A methionine sits among the prolines of a long loop in the ThuA-like domain-containing protein, the target for which a 63-residue minibinder was redesigned. All structures were computed, and every verdict on binding came from a prediction of the interface, not from a measurement.

Target sequence: MTTVQKAFALIGDRYHNADYIRTALGKTLVRDHGLAIDFSDEVTQLNADTLEQYPMLIIFRDGMLWPDGYGPSAHYPGVDPQAEAVSDPAVPLLTPNSMPWITPAQGQAVRAYVEAGGAALFYHNSTYISPYNEDFRHVQGSVTEGHPAVRPYRVEMTNKKHPITRDVDDFVVTDEQHFMAYDKDPDHVLAESVNDDGHTFKELGSRCQAAWAYDYGKGRVTYLAPGHTVPALWNPEYEKMQHNAVRWLLRQV

Starting binder sequence: MDEELTPEQYKTMKKAVKFGLEDIEKADLTDEERKFLVEIMKEFAKISPEFKKIYKDPIKKLE

Here is the predicted structure of the unmutated complex.
């Protein structure tokens, strides 16, 4: 009898709505790979009692509580990336103000979970939680430095000896190239994003870490940077990389 | 803040952000909601000089 592994996934914010994330991961991780996922966009569910029920945690959202539904969303092919976000009912823009949501207890819960053997898969904009919580940053491994607008960039495998990248070729996505200050050992970096068209971002250049993986206490951590668009998340090489990450995180390879 | 947010506290934060912090003194808040918002905004103000500037006025308006 094959036991289906189950993940808790905290997903969705103003700029990365839960709908496209459920769609993308529902195909790649649930249907194609067989991971069961309980999705949530309610930040209060990130707590020790919830986490102890799951062998795996997925974080795919930023660190801010936003006032109204989801902002502009161009996560699907053929949608203008500057188009207004669509919700039902429509949510009027009342204010740009937001608040951090992660508490010290929540950061401690994530850290303790992974130290005790939990698997944590951080996507894309999870680097935006780190400014508000030192325990979370320590587990996740970085803090955001921002990103340019959606554009093509190459994801280059910089370490092909790791199970996550061993059979993954370099690929191109049209997505947000997220830049971050990476905190951990450079030897844990598995891939880098590269802008080959000469574009640079602030003083950070055209290249940044795009994936890493490391043991953390008794558990494991992986970060995967592309995640703004469904075409990027469904890129065949990136889907392979995501499958491999789940296997490695759950000690299946 | 050392404790996890309760569902009521989370709803209070969503209410405040949706209403708008610039005019937060005009929002229909109970005394408990006001006290909580002041407390949590003071915690946010400690995160960075930028957050200190953002939350200074809303805190003053609700105190």
């Amino acid at each position: 009898m094959t036991t289906v592994q189950k993940a808790f996934a905290l997903i969705g914010d103003r700029y990365h709505n839960a709908d496209y994330i459920r769609t993308a991961l529902g195909k790649t991780l649930v249907r194609d790979h067989g991971l069961a996922i309980d999705f949530s966009d309610e930040v209060t569910q990130l707590n020790a009692d919830t986490l102890e029920q799951y062998p795996m945690l997925i974080i795919f959202r930023d660190g801010m509580l936003w006032p109204d539904g989801y902002g502009p969303s161009a996560h699907y092919p053929g949608v203008d990336p500057q188009a207004e976000a669509v919700s039902d009912p429509a949510v009027p823009l009342l204010t740009p103000n937001s608040m951090p949501w992660i508490t010290p207890a929540q950061g401690q819960a994530v850290r303790a979970y992974v130290e005790a053997g939990g698997a944590a898969l951080f996507y894309h904009n999870s680097t935006y939680i780190s400014p508000y919580n030192e325990d979370f940053r320590h587990v996740q491994g970085s803090v955001t430095e921002g990103h340019p607008a959606v554009r093509p960039y190459r994801v280059e495998m910089t370490n092909k000896k790791h199970p996550i990248t061993r059979d993954v070729d370099d690929f191109v996505v049209t997505d947000e190239q997220h830049f971050m200050a990476y905190d951990k050992d450079p030897d844990h970096v598995l891939a880098e994003s590269v802008n080959d068209d000469g574009h640079t971002f602030k003083e950070l250049g055209s290249r940044c870490q795009a994936a890493w993986a490391y043991d953390y206490g008794k558990g494991r951590v992986t970060y995967l940077a592309p995640g703004h668009t469904v075409p990027a998340l469904w890129n065949p090489e990136y889907e392979k990389m995501q499958h491999n990450a789940v296997r490695w995180l759950l000690r299946q390879v | 803040m050392d404790e996890e947010l309760t569902p009521e506290q989370y709803k209070t934060m969503k209410k405040a952000v949706k209403f708008g912090l610039e005019d937060i003194e005009k929002a229909d808040l109970t005394d408990e909601e006001r006290k909580f918002l002041v407390e949590i905004m003071k915690e946010f103000a400690k995160i960075s000089p930028e957050f200190k500037k953002i939350y200074k006025d809303p805190i003053k308006k609700l105190e």

Each step made several replacements in the parent sequence, meaning the best binder up to that point. The starting binder could not be placed on the target with confidence.

Were the binder to take on Ala16Asp/Tyr55Arg, the predicted result would be a loss of binding. These replacements put charges into its first and third helices. Neither parent nor variant had a dependable pose, so contacts could not explain the decline, and the starting sequence was kept.

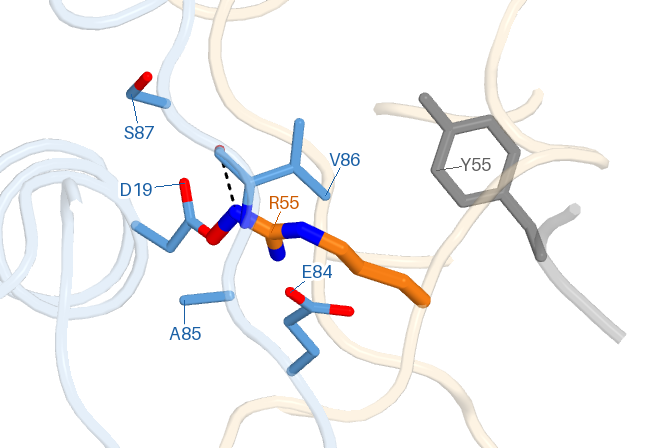
Binder Tyr55Arg near target Asp19 and Glu84 to Ser87, with the old binder laid onto the new pose (old side chain gray, new orange, target blue). Each close-up shows one of several predicted models, with close polar atoms joined by dashes; the discussion ignores those that don't recur across predictions.

The next step, Glu3Asp/Leu21Phe/Phe44Lys, was predicted to be strongly affinity-enhancing. A defined interface appeared. Binder Phe21 lay against target Pro96 and Asn97, with its backbone hydrogen-bonded to Asn97. Lys44 rested on target Pro100 and hydrogen-bonded to the backbone of Pro100 and Ile102, while Asp3 just reached Thr103 and Ala105. Lysine plausibly suited this loop because its amino group can donate to exposed carbonyls, as phenylalanine cannot. The three shared the credit, and this variant became the parent sequence.

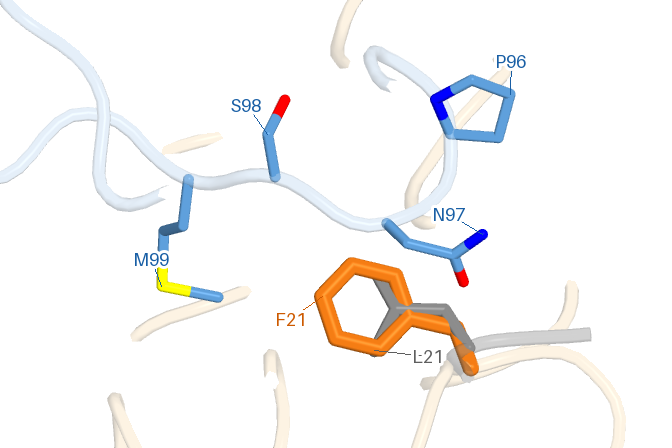
Binder Leu21Phe beside target Pro96, Asn97, Ser98 and Met99.

For Asp3Asn/Glu43Arg/Lys44Leu, the computed verdict was much poorer binding, with no reliable pose. In the parent, Asp3 and Glu43 had only grazed the target, the latter at Pro104. Leucine could not make the side-chain hydrogen bonds of Lys44, which made it the likeliest culprit. The parent was retained.

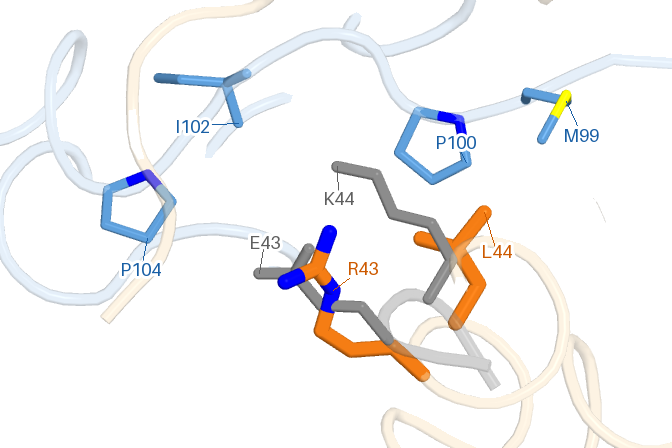
Binder Lys44Leu and Glu43Arg with target Met99, Pro100, Ile102 and Pro104.

With Asp2Glu/Met13Ile/Glu22Asp, the binder would be expected to suffer a large loss of binding. Asp2 had leaned on target Pro104, Glu22 had brushed Asn97, and Met13 had fitted against Leu65 and Met99. The variant no longer docked convincingly and was discarded. Isoleucine, shorter than methionine and branched near the backbone, may have failed to span those two hydrophobic target residues.

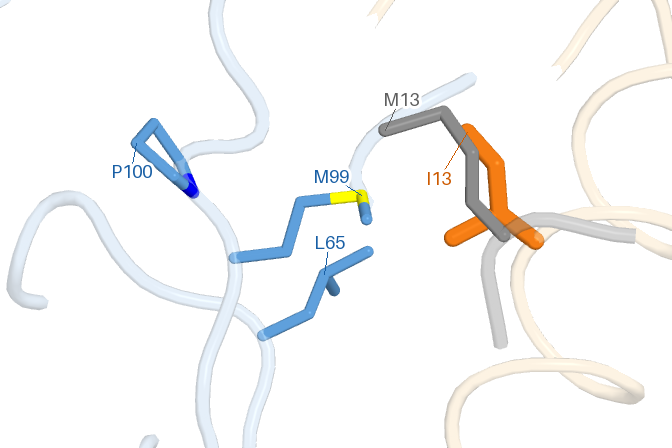
Binder Met13Ile with target Leu65, Met99 and Pro100.

Glu4His/Tyr10Leu/Phe51Tyr was classed by prediction as strongly affinity-reducing, and the parent stayed. Binder Tyr10 had covered target Val43 and Thr44 and hydrogen-bonded to Gln106 and the Trp101 backbone; leucine offered neither its ring nor its hydroxyl. Glu4 had contacted Ala105, and Phe51 had sat against Met64, Pro100 and Tyr132, where an added hydroxyl might have been awkward. With the pose now uncertain, these effects could not be separated.

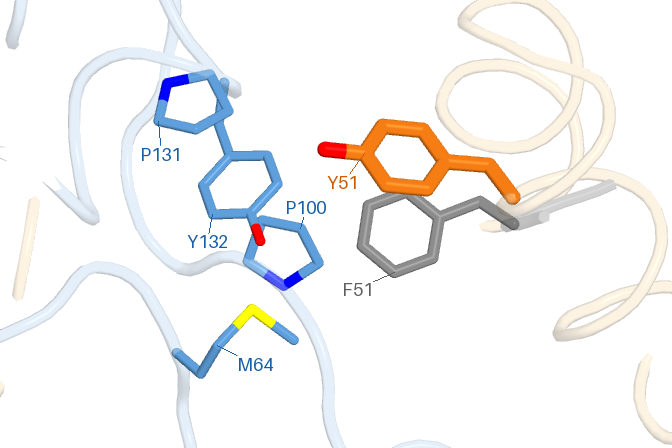
Binder Phe51Tyr, laid onto the earlier pose, with target Met64, Pro100, Pro131 and Tyr132.

The forecast for Asp2Trp/Met41Val/Ile47Arg was much poorer binding. The parent had set Asp2 against target Pro104, Met41 against Met99 and Ile47 against Tyr132. Valine shortened one hydrophobic contact and arginine brought a charge to another, either of which might explain why no trustworthy complex emerged. The replacements were dropped.

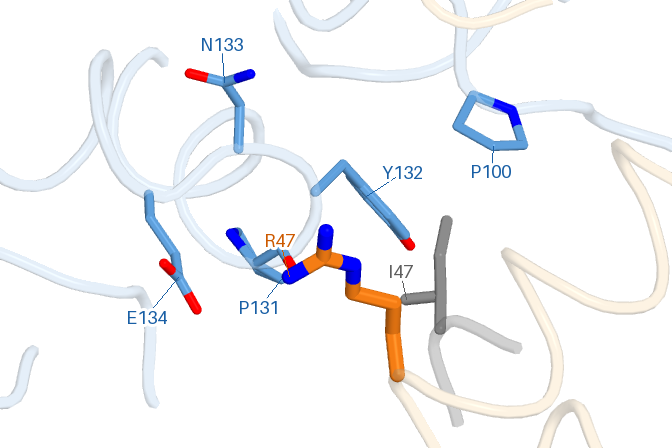
Binder Ile47Arg with target Pro100 and Pro131 to Glu134.

Giving the binder Gln9Asn/Lys18Arg/Phe51Leu produced a large improvement in predicted binding. Position 9 made no lasting contact in either form, and Arg18 kept the salt bridge from Lys18 to target Asp68 but not its packing. Leu51 held on to Pro100 and Tyr132 while releasing Met64. Elsewhere, binder Leu5 gained contact with Thr44 and Tyr10 with Leu65, although Tyr10 lost its hydrogen bonds and Asp2 left Pro104. The smaller leucine may have let the helices settle differently, but the contacts did not fully explain the gain. This became the parent sequence.

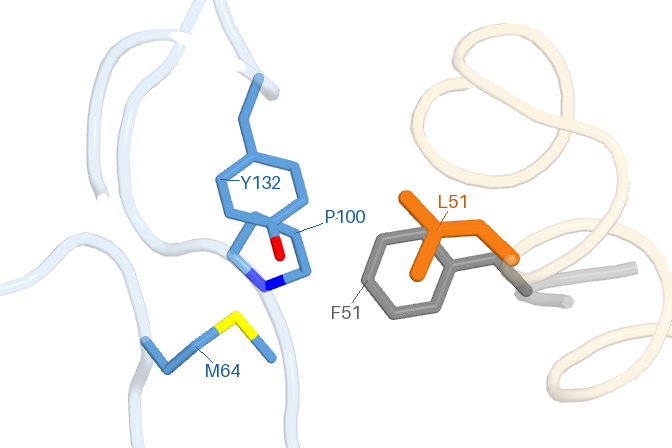
Binder Phe51Leu with target Met64, Pro100 and Tyr132.

Leu5Val/Pro7Ile/Arg18Asp was modelled as strongly affinity-reducing. Leu5 had nestled against target Thr44 and Gln106, and Pro7 had skimmed Thr44. Valine had less reach, and aspartate at position 18 set a negative charge where arginine had paired with target Asp68, probably turning attraction into repulsion. The variant lacked a credible pose and was set aside.

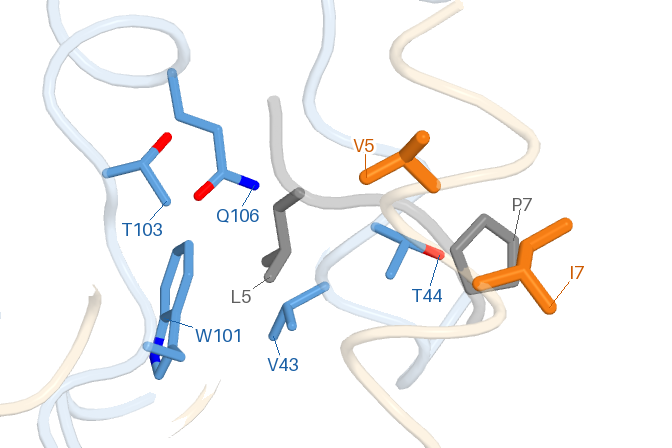
Binder Leu5Val and Pro7Ile, laid onto the earlier pose, with target Val43, Thr44, Trp101, Thr103 and Gln106.

For Leu51Met/Ile54Phe/Tyr55Ser, the calculation pointed to far poorer binding and an unresolved pose. All three lay in the binder's third helix, where Leu51 had met target Pro100 and Tyr132, and Ile54 had met Pro96. Tyr55 had packed against Met99 while hydrogen-bonding to the Ser98 backbone. Serine retained a hydroxyl but was probably too short for either task. The parent stood.

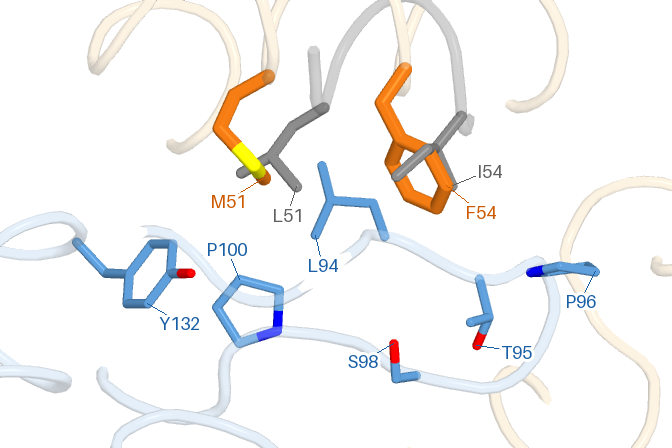
Binder Leu51Met and Ile54Phe with target Leu94 to Pro96, Ser98, Pro100 and Tyr132.

Were Leu5Val/Phe21Ile adopted, a large loss of binding would be expected. Both replacements were hydrophobic, yet the binder could no longer be placed reliably. Valine shortened the side chain facing target Thr44 and Gln106, and isoleucine removed the flat ring lying on Pro96 and Asn97. Shape therefore seemed to matter at one or both sites, and neither change was kept.

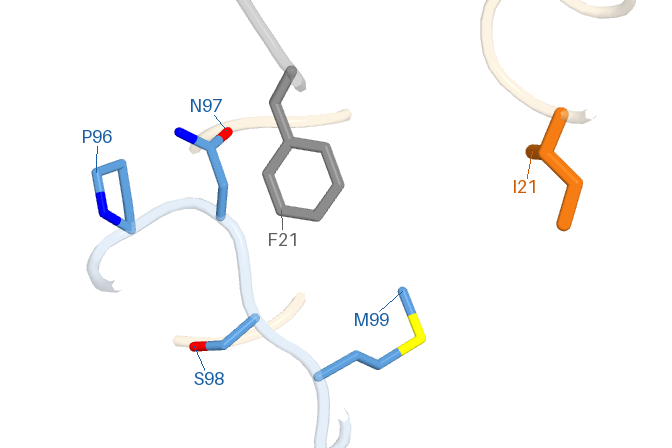
Binder Phe21Ile, laid onto the earlier pose, with target Pro96 to Met99.

Leu5Trp/Lys44Pro/Ile47Val ranked as strongly affinity-reducing in the prediction and was also dropped. Tryptophan added bulk beside target Thr44 and Gln106, and valine trimmed the contact with Tyr132. Proline removed the amino group that had bonded to the Pro100 and Ile102 backbone, and may also have distorted the binder's second helix. No firm pose remained to distinguish these causes.

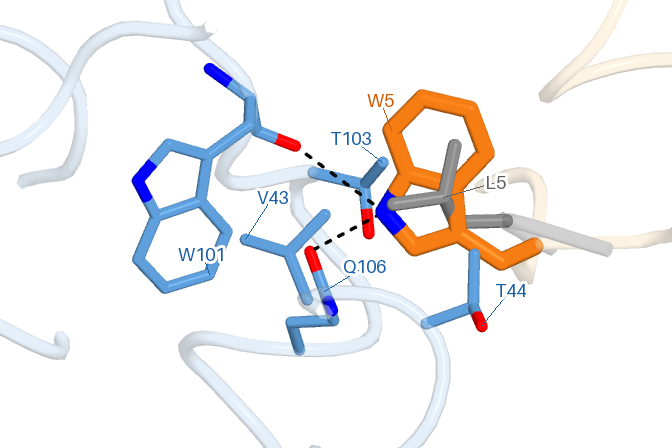
Binder Leu5Trp with target Val43, Thr44, Trp101, Thr103 and Gln106.

The computed outcome of Lys14Phe/Val17Ala/Ile47Gln was poorer binding, with the binder shifted on the target. Phe14 kept the contact with target Leu65 and added Pro67. Val17 had touched Leu65, Trp66, Pro67, Asn97 and Ser98, whereas Ala17 met Pro67, Ser98 and Met99 and formed a main-chain hydrogen bond with Ser98. Gln47 left Tyr132 to pack against Glu134 and bond to its backbone. Binder Asp3 and Met13 gained contacts, but Phe21 lost its hold on Pro96 and Asn97. The new interactions apparently did not repay those surrendered, so the parent remained.

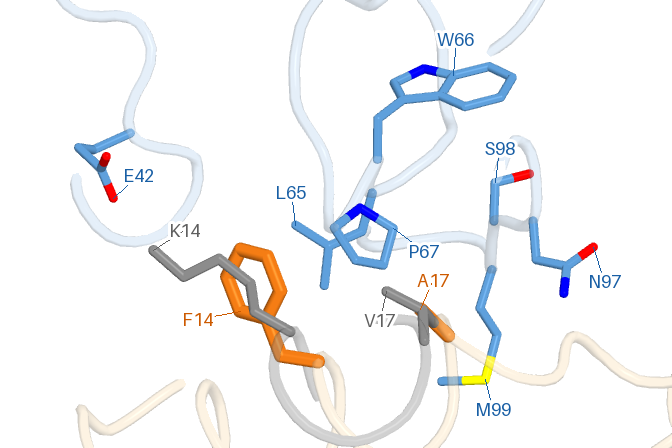
Binder Val17Ala and Lys14Phe with target Glu42, Leu65 to Pro67 and Asn97 to Met99.

If the binder carried Ile40Met/Lys44Met/Tyr55Glu, the predicted result would be a large loss of binding. Ile40 and Tyr55 had both pressed on target Met99, and glutamate brought a charge to that nonpolar contact. Methionine at position 44 resembled lysine in length but lacked its amino group, again suggesting that the bonds to the target backbone mattered. The variant had no secure placement and was rejected.

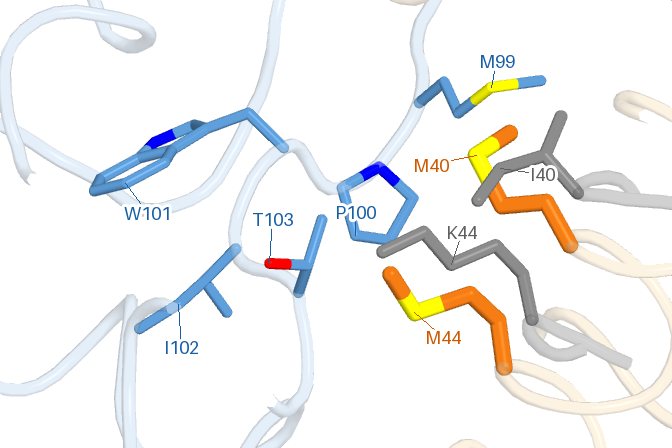
Binder Lys44Met and Ile40Met with target Met99 to Thr103.

By prediction, Leu5Val/Leu51Asp/Ile54Val was strongly affinity-reducing. The valines shortened side chains that had reached target Thr44 and Gln106 from position 5 and Pro96 from position 54. Aspartate put a carboxylate against the rings of Pro100 and Tyr132, where shedding its water would probably be costly. The pose became indeterminate, and the parent was kept.

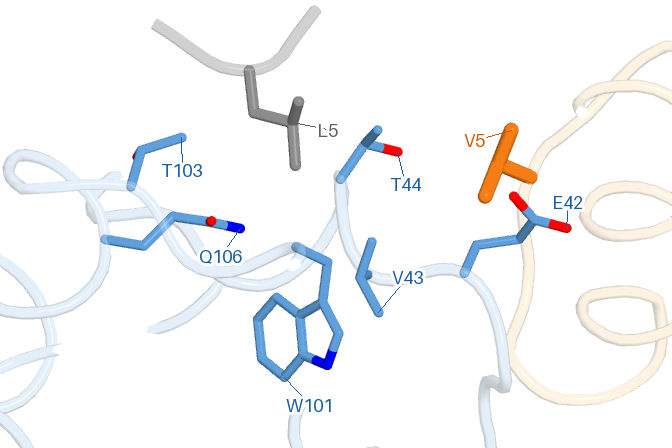
Binder Leu5Val, laid onto the earlier pose, with target Glu42 to Thr44, Trp101, Thr103 and Gln106.

The modelled verdict on Asp3Tyr/Glu43Gln was much poorer binding, although the complex remained defined. Asp3 had lightly touched target Thr103, Pro104 and Ala105, whereas Tyr3 packed against Thr103 alone. Position 43 had no persistent contact before or after, but neighboring Lys44 lost its hydrogen bond to the Ile102 backbone. The bulky ring may have unsettled this edge of the interface. The pair was not carried forward.

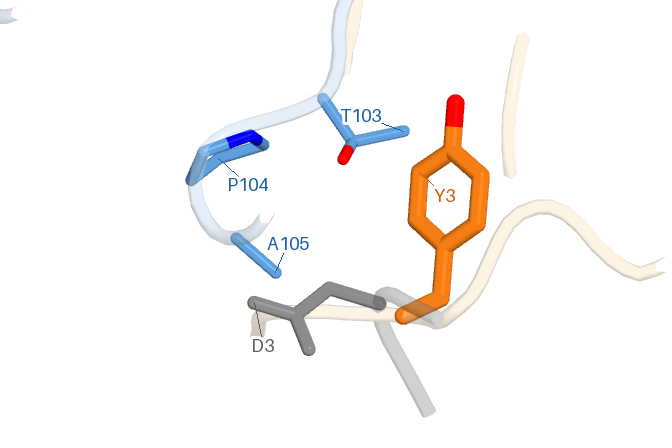
Binder Asp3Tyr with target Thr103, Pro104 and Ala105.

With Asp2Ile/Glu43Gln, the binder would be expected to show an improvement in binding. Neither position had held a steady contact, and both now grazed target Pro104. Binder Asp3 also gained hydrogen bonds to the Ala105 backbone, one of them from its own main chain. Removing two charges near a nonpolar proline may have eased this approach. Because Gln43 occurred here too, the preceding loss more probably arose from Tyr3. This variant became the parent sequence.

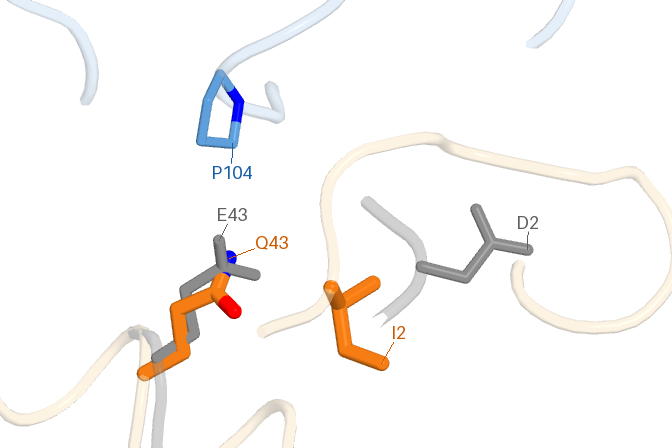
Binder Glu43Gln and Asp2Ile with target Pro104.

Glu4Ile/Lys14Arg was computed to be strongly affinity-reducing, and the parent was retained. Glu4 had made only glancing contact with target Thr103 and Ala105, while Lys14 had lain against Leu65. Arginine's broad tip might have fitted there less well, but these modest contacts did not readily explain why the pose became unreliable.

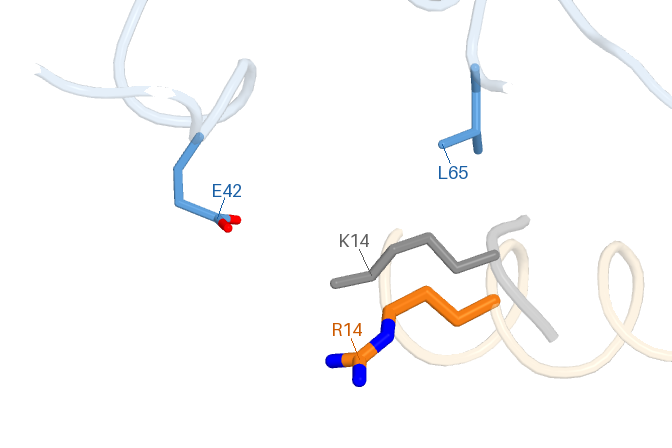
Binder Lys14Arg, laid onto the earlier pose, with target Glu42 and Leu65.

The best design overall thus carried Asp2Ile/Glu3Asp/Gln9Asn/Lys18Arg/Leu21Phe/Glu43Gln/Phe44Lys/Phe51Leu. It had a confidently modelled interface and far better predicted binding than the starting sequence.

Final binder sequence: MIDELTPENYKTMKKAVRFGFEDIEKADLTDEERKFLVEIMKQKAKISPELKKIYKDPIKKLE

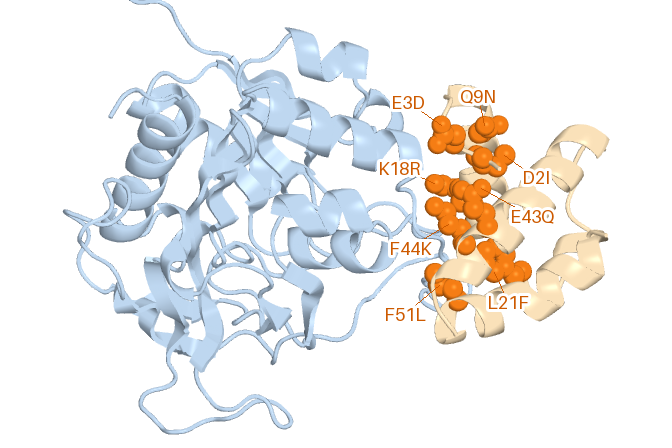
The whole final complex, with the target pale blue, the binder pale orange and side chains that differ from the start as orange spheres.

The predictions favored a binder that enclosed the target loop from Pro96 to Ile102 with nonpolar side chains while hydrogen-bonding to its backbone. Target Met99 was surrounded by binder Met13, Ile40, Met41 and Tyr55, the last also bonding to Ser98. An aromatic ring at position 21 suited Pro96 and Asn97, and lysine at 44 suited the backbone of Pro100 and Ile102. Medium-sized aliphatic residues, Ile47 and Leu51, covered Tyr132. Binder Leu5 and Tyr10 lay over target Val43 and Thr44, Lys14, Val17 and Arg18 lined Leu65 and Pro67, and a small polar Asp3 bonded to Thr103 and Ala105.

Since replacements always came in groups, each preference remained an inference. The predictions weighed against losing the amino group at binder position 44, shortening or greatly enlarging Leu5, and removing the rings at 10, 21 or 55. They also disfavored a bulky residue at 3, an acid at 18 near target Asp68, and charges at 47, 51 or 55, where this target appeared to want close-fitting nonpolar surface.